The site on this HypC/HybG/HupF family hydrogenase formation chaperone poses a mixed chemical problem. Its strands and loops set aliphatic side chains and exposed backbone among acidic and basic groups, so a binder has to cover nonpolar surface without stranding polar atoms. All structures and binding effects here are computed, not measured.

Target: MCLAVPAQIISLDGTLAVAEMSGVKKQIDVTLTPEVVPGDWVVVHVGYALQRIDPLKAQETLAAMRTAGNLGSDAMAAS

Starting antibody Fv: VH: EVQLVQSGAEVKKPGESLRISCKGSGYNINYDWISWVRQMPGKGLEWMGRIVPVNSVTNYSPSFQGHVTLSADKSISTAYLQWSSLKASDTAIYYCAREYYSGDKYDVSWGQGTLVTVSS VL: DIQMTQSPSSLSASVGDRVTITCRASQSINNDLNWYQQKPGKAPKLLIYAATNLESGVPSRFSGRLSGTDFTLTISSLQPEDFATYYCQQDLTTPYTFGQGTKVEIK

Predicted complex (target, then binder):
């Protein structure tokens, strides 16, 4: 089971982006979300941005993941 | 190469408001994270926060949250740092900076700095 | 927040000397560390990013190394234009904290 993780776009270069995911910068592919700009939130799965999400939804999801602690992390690692 | 141009030096009194600006010289900064960095006299560099002008998305350092406001006017490709009520301890040089990633390369462009002096 | 402890706070050196400046992170930051040079009245200038990568146009006498949470900037043969203050900065996670700075002065 793979989970989608909220990430905030830091920079874009063509189909590649740098995003912050839970305070860690990672390179991701944004081919599926060509309209994103820096500051936008996306859900990331297996190195791909799948869709742009609402900033409030992203913060709620991150807050829920922090409250749930290890459960969220374990579920993200399951695939 | 991006060149950032900041507004000029300011002399203010405690309790006054102030807004200083940062703009790309011939470059549209709307799609960049623009950071603000404080340097108090004789002191080191302090990261204050960042903004993306196109959508006004911000992140603040906890040390500056509630004390300053980052804003932007995307119609003129300009980022702002502002205070509603200055303190003497706000006397410093303030820099804006733009970070850029391309592949595995990284660069940072800096404005020239804005000296803000707050004294009674 | 990640604290960056930089040492020494100042040093005196002569042209041609090897100079080493150390920065320690309070927790793991991978290689997400930058080195800046700042001269009086000027904006900081990026020298090294990702702990070891020289920025374009930076002389090869500058180098960066890391071991765990310890980072070093080395100037292999100090030149007159290298007398400045140097800062490390972590850029793994916000707030992007700086070290306190190291002033390199002429002996």
């Amino acid at each position: 089971m793979c989970l989608a993780v909220p990430a905030q776009i830091i920079s874009l270069d063509g189909t590649l982006a740098v995003a912050e995911m839970s305070g860690v910068k990672k390179q991701i592919d944004v081919t599926l979300t060509p309209e994103v700009v820096p500051g936008d939130w996306v859900v990331v799965h297996v190195g791909y941005a799948l869709q742009r999400i609402d900033p409030l939804k992203a913060q709620e999801t991150l807050a829920a993941m922090r409250t749930a602690g290890n459960l969220g992390s374990d579920a993200m690692a399951a695939s | 190469e991006v060149q950032l141009v900041q507004s000029g030096a300011e002399v203010k009194k405690p309790g006054e408001s102030l807004r200083i600006s940062c703009k790309g010289s011939g470059y549209n900064i709307n799609y960049d994270w623009i950071s603000w960095v404080r340097q108090m006299p004789g002191k080191g560099l302090e990261w204050m926060g960042r903004i993306v002008p196109v959508n006004s998305v911000t992140n603040y350092s906890p040390s500056f949250q509630g004390h300053v406001t980052l804003s932007a006017d995307k119609s003129i490709s300009t980022a702002y740092l502002q205070w509603s009520s200055l303190k003497a301890s706000d006397t410093a040089i303030y820099y804006c900076a733009r970070e850029y990633y391309s592949g595995d390369k990284y660069d940072v462009s800096w404005g020239q700095g804005t000296l803000v002096t707050v004294s009674s | 927040d990640i604290q960056m402890t930089q040492s020494p706070s100042s040093l005196s050196a002569s042209v041609g000397d090897r100079v080493t400046i150390t920065c320690r992170a309070s927790q793991s930051i991978n290689n997400d560390l930058n080195w800046y040079q700042q001269k009086p009245g000027k904006a900081p200038k990026l020298l090294i990013y990702a702990a070891t990568n020289l920025e374009s146009g930076v002389p090869s006498r500058f180098s960066g190394r890391l071991s765990g949470t310890d980072f070093t900037l080395t100037i292999s043969s100090l030149q007159p234009e290298d007398f400045a203050t140097y800062y490390c900065q972590q850029d793994l996670t916000t707030p992007y904290t700086f070290g306190q700075g190291t002033k390199v002065e002429i002996k």

Numbering is sequential along each chain. Antibody residues are marked HC (heavy chain) or LC (light chain), and unmarked residues are the target's. The site comprises strand residues Q8 to D13, V18, E20, V24, K25, Q27, G39 and D40, plus loop residues G23, V37 and P38. Each mutant is compared with the parent, the best design up to that point.

## Mutant 1: CDR-H3 and CDR-L3

HC Y100H changes a residue with no lasting contact, HC S102R removes a hydrogen bond to D13, and LC Y96K replaces a ring hydrogen-bonded to E20 and K25. With these substitutions, predicted binding comes out stronger, and this mutant becomes the parent.

HC H100 grazes S11 and L12, HC R102 lies against D13, and LC K96 sits near the like-charged K25. HC V54 also meets V37, and the HC G103 backbone bonds to Q27. Added positive charge may suit the acidic D13 and E20, though no substitution is isolated.

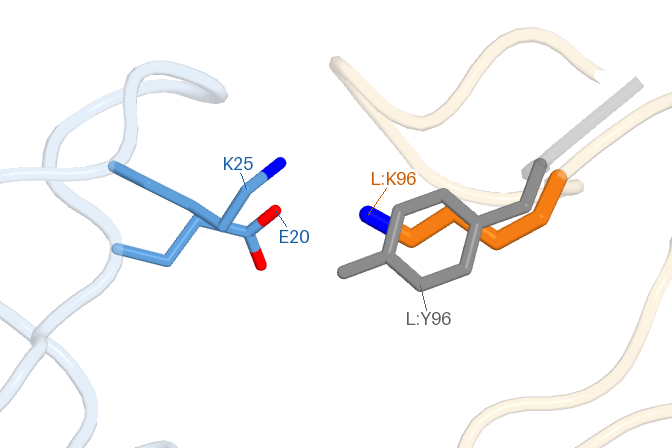
LC Y96K beside E20 and K25, with the old side chain gray, the new one orange and target residues blue. Each close-up shows one of several predicted models, with close polar atoms joined by dashes; the text counts only contacts that most of the models share.

## Mutant 2: CDR-H2, CDR-H3 and CDR-L3

HC V52S alters a contact with P38, HC Y101Q removes a ring lying over I10, V18 and K25, and LC L92I reshapes a contact with G23. Modelled in complex with the target, the mutant is seemingly a stronger binder, and it becomes the parent.

HC S52 hydrogen-bonds to the P38 backbone and LC I92 extends to V24, while HC Q101 only brushes S11, V18 and K25. The Q27 bond goes, but HC R50 now bonds to Q8, HC N55 bonds to D40, and LC D32 meets K25. Better polar pairing plausibly outweighs the lost ring.

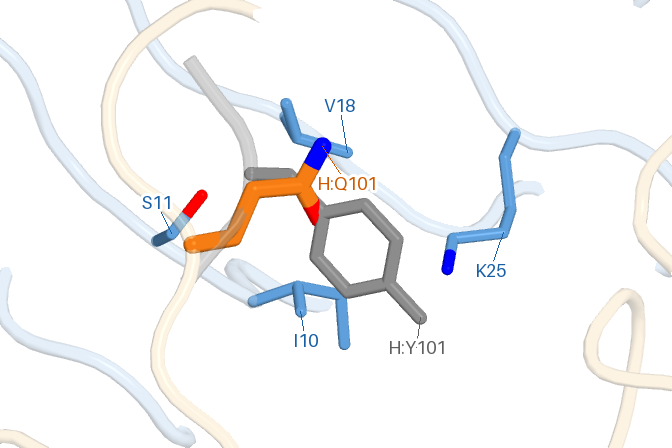
HC Y101Q with I10, S11, V18 and K25.

## Mutant 3: CDR-H2

HC S52Y replaces the serine bonded to the P38 backbone, HC V57A trims a contact with G39, and HC N59K changes a residue that skims Q8. Together they render the binder far less potent in the prediction.

No reliable pose emerges, so new contacts cannot be read. Tyrosine may crowd the space beside P38, while alanine would cover less of G39.

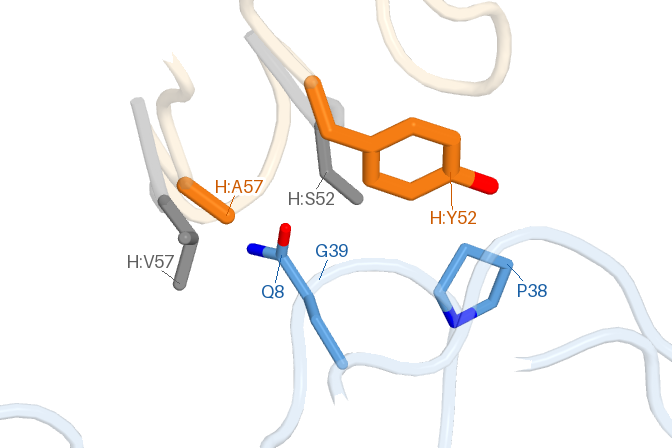
HC V57A and HC S52Y near Q8, P38 and G39.

## Mutant 4: CDR-H1, CDR-H2 and CDR-H3

HC Y31R replaces a ring grazing V37 and P38, HC V54L enlarges a contact with V37, and HC R102T removes a salt bridge to D13. Introducing them is predicted to lower binding sharply.

HC R31 skims L12, V37 and P38, HC L54 still meets V37, and HC T102 has no stable partner. Losing the D13 contact and placing a charge beside nonpolar residues are both plausible costs.

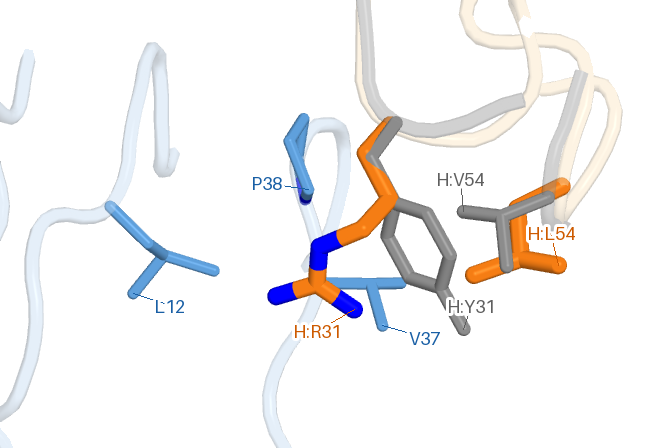
HC Y31R and HC V54L near L12, V37 and P38.

## Mutant 5: CDR-H2, CDR-L1 and CDR-L3

HC V57I enlarges the residue against G39, while LC D32Q and LC D91L remove acids beside K25. LC D91 holds that lysine through a salt bridge and a backbone hydrogen bond, although it lies near the like-charged E20. Our model suggests that the set greatly hinders recognition of the target.

The complex has no dependable pose. Stripping negative charge from around K25 is a likely cause, though the larger HC I57 may contribute.

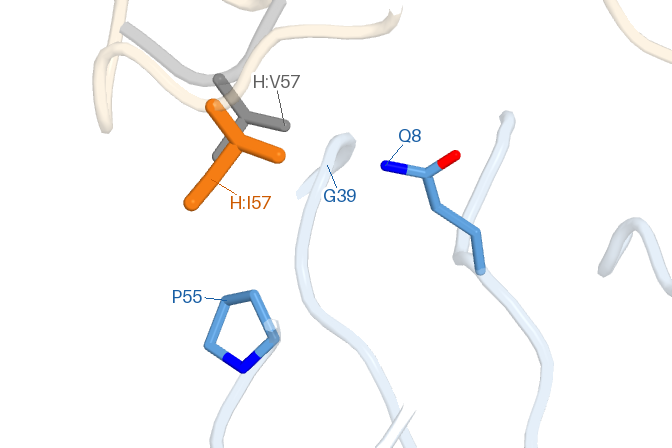
HC V57I with Q8, G39 and P55.

## Mutant 6: CDR-H1, CDR-L1 and CDR-L3

HC Y31W enlarges the ring grazing V37 and P38, LC D32Q neutralizes a neighbor of K25, and LC T94Y replaces a light contact with E20. Relative to the parent, they seem to strongly disfavor complex formation in the model.

HC W31 settles against L12, V37 and P38. However, LC Q32 only brushes K25, LC Y94 finds no lasting partner, and LC K96 is no longer close to K25. The light chain's hold appears to loosen, and the added nonpolar contact does not compensate.

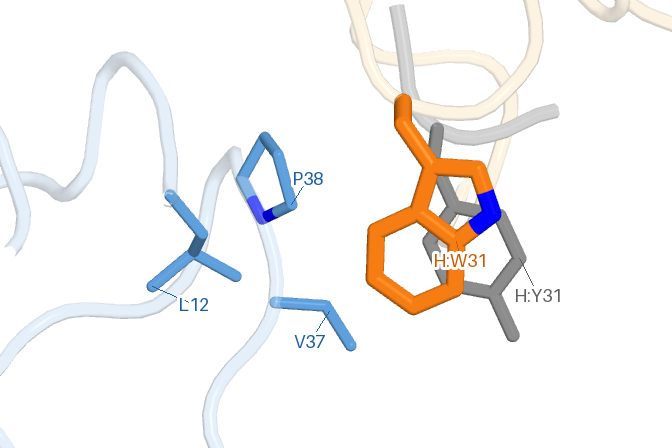
HC Y31W with L12, V37 and P38.

## Mutant 7: CDR-H2, CDR-H3 and CDR-L3

HC S52L removes the hydroxyl bonded to P38, HC R102K swaps the base paired with D13, and LC I92Y puts a ring where isoleucine covers G23 and V24. With these changes, computed binding comes out much weaker.

The model finds no convincing placement. Lysine preserves the charge, so the lost hydrogen bond or the added bulk at HC 52 and LC 92 seems the likelier problem.

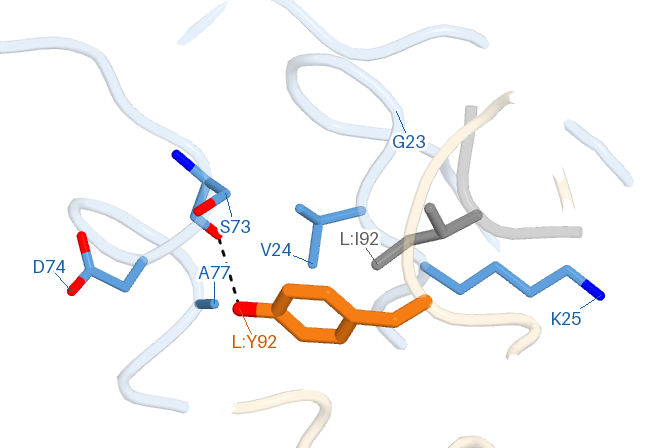
LC I92Y with G23, V24, K25, S73, D74 and A77.

## Mutant 8: CDR-H1, CDR-H2 and CDR-L1

HC W33F replaces an indole that covers Q8, I10 and G39 and hydrogen-bonds to the I10 backbone. HC N59D changes a slight contact with Q8, and LC N30A a residue with no regular partner. The modelled mutant is seemingly a far weaker binder.

HC F33 touches I10, P38 and G39 but loses Q8 and, lacking the indole NH, the hydrogen bond. HC D59 still skims Q8, and LC A30 stays free. HC Y31 gains a backbone bond and contact with L12, and HC S52 leans on P38, yet these apparently cannot replace the tryptophan's contribution.

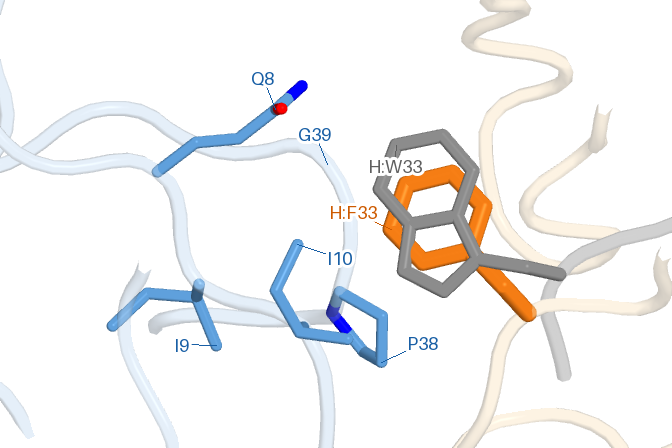
HC W33F with Q8, I9, I10, P38 and G39.

## Mutant 9: CDR-H2 and CDR-H3

HC S52Y removes a bond to P38, and HC R102E reverses the charge facing D13. HC N55S shortens a residue that touches V37 and bonds to D40 and the P38 backbone. The substitutions render the binder much less potent, by prediction.

No trustworthy pose results. Glutamate could repel D13, and the other changes probably disrupt the hydrogen bonds around P38.

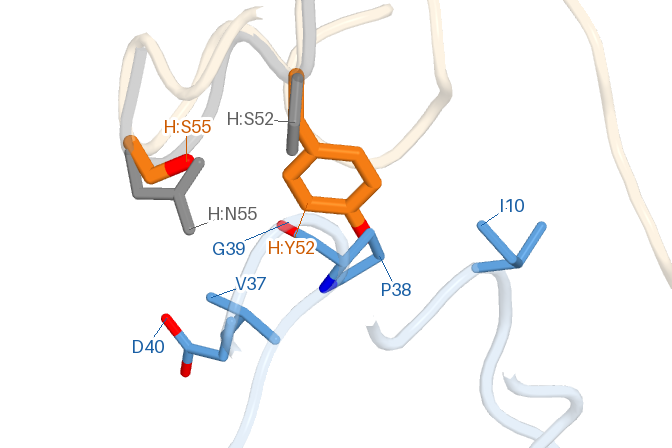
HC N55S and HC S52Y, overlaid on the parent's pose, near I10 and V37 to D40.

## Mutant 10: CDR-H2, CDR-H3 and CDR-L1

HC N55H replaces the amide linking P38 and D40, HC G103R adds a side chain where the backbone bonds to D13, and LC D32W replaces an acid against K25. Introducing them is expected to lower binding greatly.

The binder's placement is uncertain. Each substitution adds bulk at an existing contact, so crowding is plausible but cannot be pinned on one position.

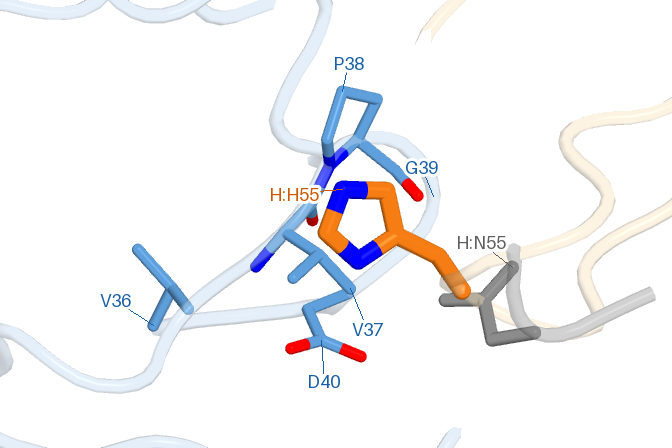
HC N55H, overlaid on the parent's pose, beside V36 to D40.

## Mutant 11: CDR-H1 and CDR-H2

HC Y31R changes the ring near V37 and P38, HC R50S removes a salt bridge to E20 and a bond to Q8, and HC N55G deletes the amide serving P38 and D40. Our model suggests that this severely hinders recognition.

No credible complex is obtained. Serine and glycine are presumably too short to maintain these polar links.

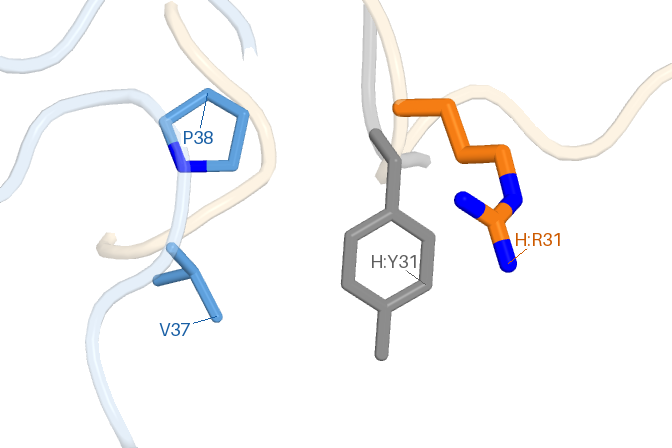
HC Y31R, overlaid on the parent's pose, with V37 and P38.

## Mutant 12: CDR-H3

HC R102S restores the starting serine in place of the salt bridge to D13, while HC D104T and HC Y106I change residues without lasting target contacts. Relative to the parent, they seem to favor complex formation in the model, and this mutant becomes the parent.

HC S102 hydrogen-bonds to D13, while HC T104 and HC I106 remain off the target. HC H100 now rests against S11 and bonds to D13, HC Q101 bonds to K25, and LC D91 is no longer close to E20. The loop may simply seat better, with D13 satisfied by neutral donors.

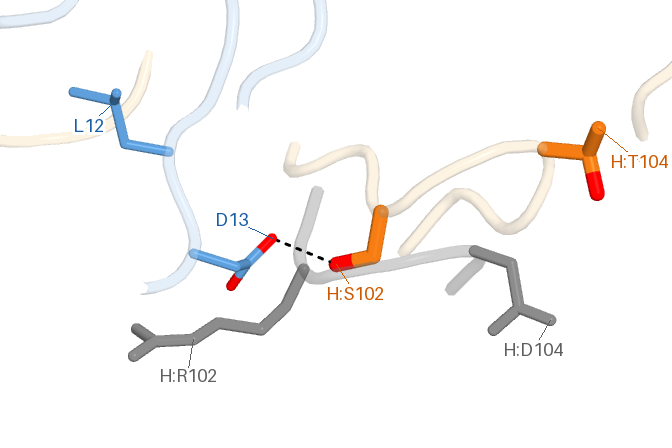
HC R102S and HC D104T near L12 and D13.

## Mutant 13: CDR-H3 and CDR-L3

HC S102R replaces the serine bonded to D13, and LC I92F puts a ring over G23 and V24. LC K96Y removes a lysine that, in this parent, forms a salt bridge with E20 while lying near K25. With these substitutions, predicted binding comes out far weaker.

HC R102 pairs with D13 and LC F92 keeps the isoleucine's partners, but LC Y96 only grazes E20 and K25. Since arginine at HC 102 served in earlier parents, the lost E20 bridge is the stronger suspect.

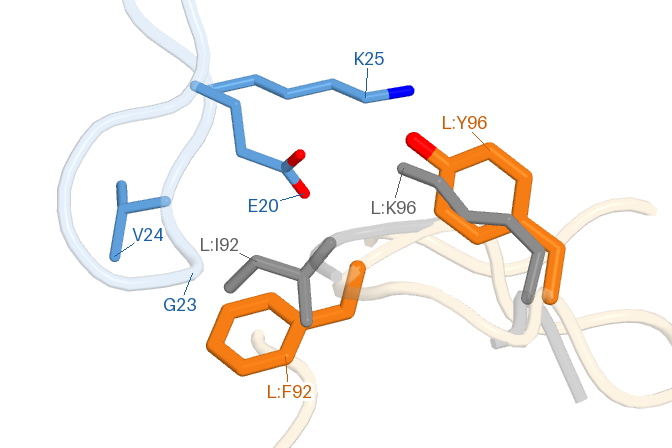
LC I92F and LC K96Y with E20, G23, V24 and K25.

## Mutant 14: CDR-H2 and CDR-H3

HC S52M and HC N55W replace the small residues bonded to the P38 backbone, the latter also to D40. HC Q101D changes a residue that touches V18 and bonds to S11 and K25. As modelled, the mutant is seemingly a much weaker binder.

It has no well-defined pose. Large side chains probably fit poorly around P38, and aspartate may be too short to stand in for glutamine.

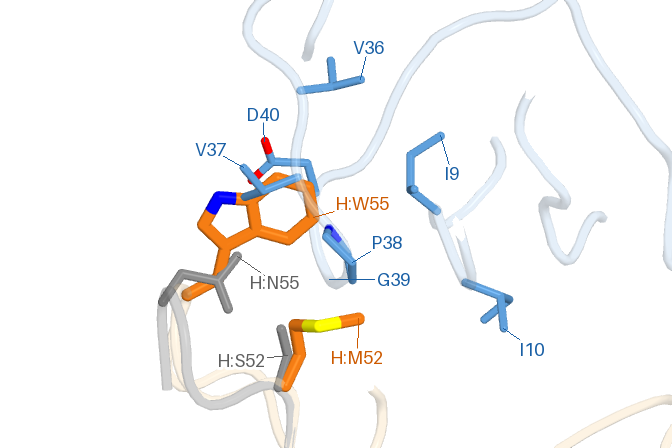
HC N55W and HC S52M, overlaid on the parent's pose, near I9, I10 and V36 to D40.

## Mutant 15: CDR-H2, CDR-H3 and CDR-L3

HC S52I removes a bond to P38, HC H100E replaces a histidine touching S11 and bonded to D13, and LC D91S removes the salt bridge to K25. These are predicted to render the binder far less potent.

The model cannot settle on a pose. An acid beside D13 and the loss of one beside K25 would both worsen the charge match.

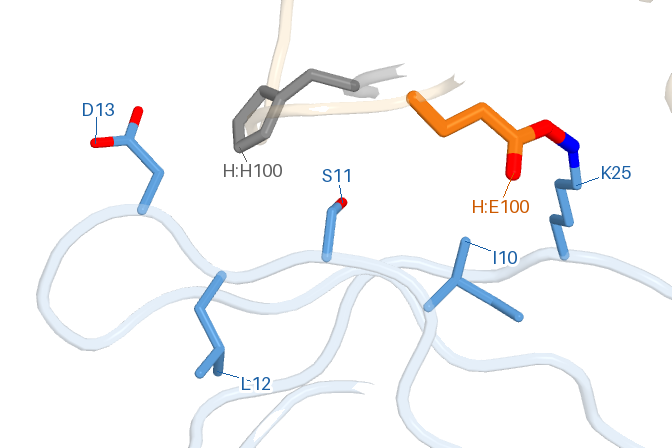
HC H100E with I10 to D13 and K25.

## Mutant 16: CDR-H2, CDR-H3 and CDR-L2

HC S52I and HC S102K replace the serines bonded to P38 and D13, and LC T52D changes a residue with no lasting contact. Introducing them is predicted to lower binding, so the parent stays.

HC I52 and HC K102 touch P38 and D13 without those hydrogen bonds, and LC D52 contacts nothing consistently. HC W33 loses P38 and its bond to the I9 backbone, HC V54 leaves V37, and LC D91 approaches E20 again. Isoleucine can evidently be accommodated, but may push its neighbors off the target.

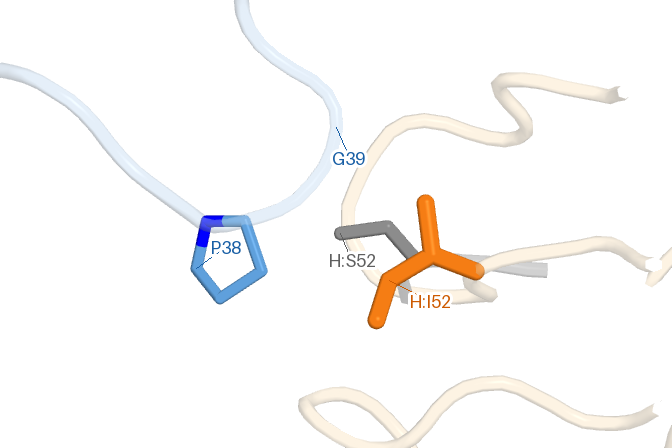
HC S52I with P38 and G39.

## What the predictions favor

Mutant 12 is the best design overall, with far stronger predicted binding than the start and a moderately confident interface. It carries HC V52S, Y100H, Y101Q, D104T and Y106I, with LC L92I and Y96K.

Final design: VH: EVQLVQSGAEVKKPGESLRISCKGSGYNINYDWISWVRQMPGKGLEWMGRISPVNSVTNYSPSFQGHVTLSADKSISTAYLQWSSLKASDTAIYYCAREHQSGTKIDVSWGQGTLVTVSS VL: DIQMTQSPSSLSASVGDRVTITCRASQSINNDLNWYQQKPGKAPKLLIYAATNLESGVPSRFSGRLSGTDFTLTISSLQPEDFATYYCQQDITTPKTFGQGTKVEIK

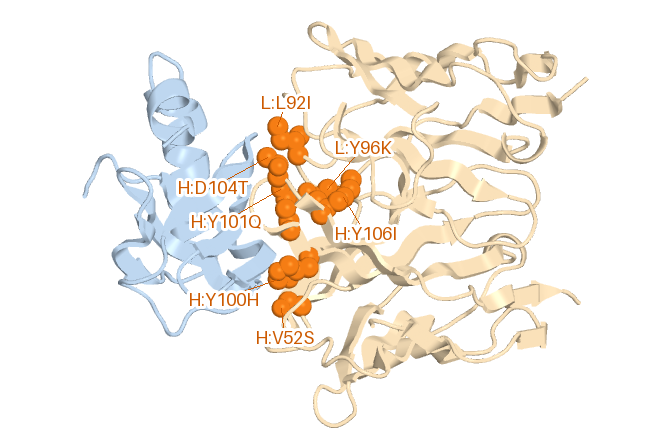
The final complex, with the target pale blue, the binder pale orange and side chains that differ from the start as orange spheres.

Because substitutions came in groups, each positional preference is an inference. The predictions favor tryptophan at HC 33, covering Q8, I10, P38 and G39 while bonding to the I9 and I10 backbone. Around P38 and D40 they favor small hydrogen-bonding residues, HC S52 and HC N55, flanked by HC Y31 and HC V54 against V37 and HC V57 against G39.

The charged residues want matched partners: HC R50 and LC K96 for E20, and LC D91 and HC Q101 for K25, with LC D32 retained. D13 is well served by hydrogen bonds from HC H100 and HC S102, without needing a salt bridge. Isoleucine at LC 92 suits G23 and V24.

The predictions argue against bulk at HC 52 or HC 55, rings at LC 92, acids facing D13, and removing the partners of E20 or K25. Extra nonpolar contact does not appear to repay the loss of these polar interactions.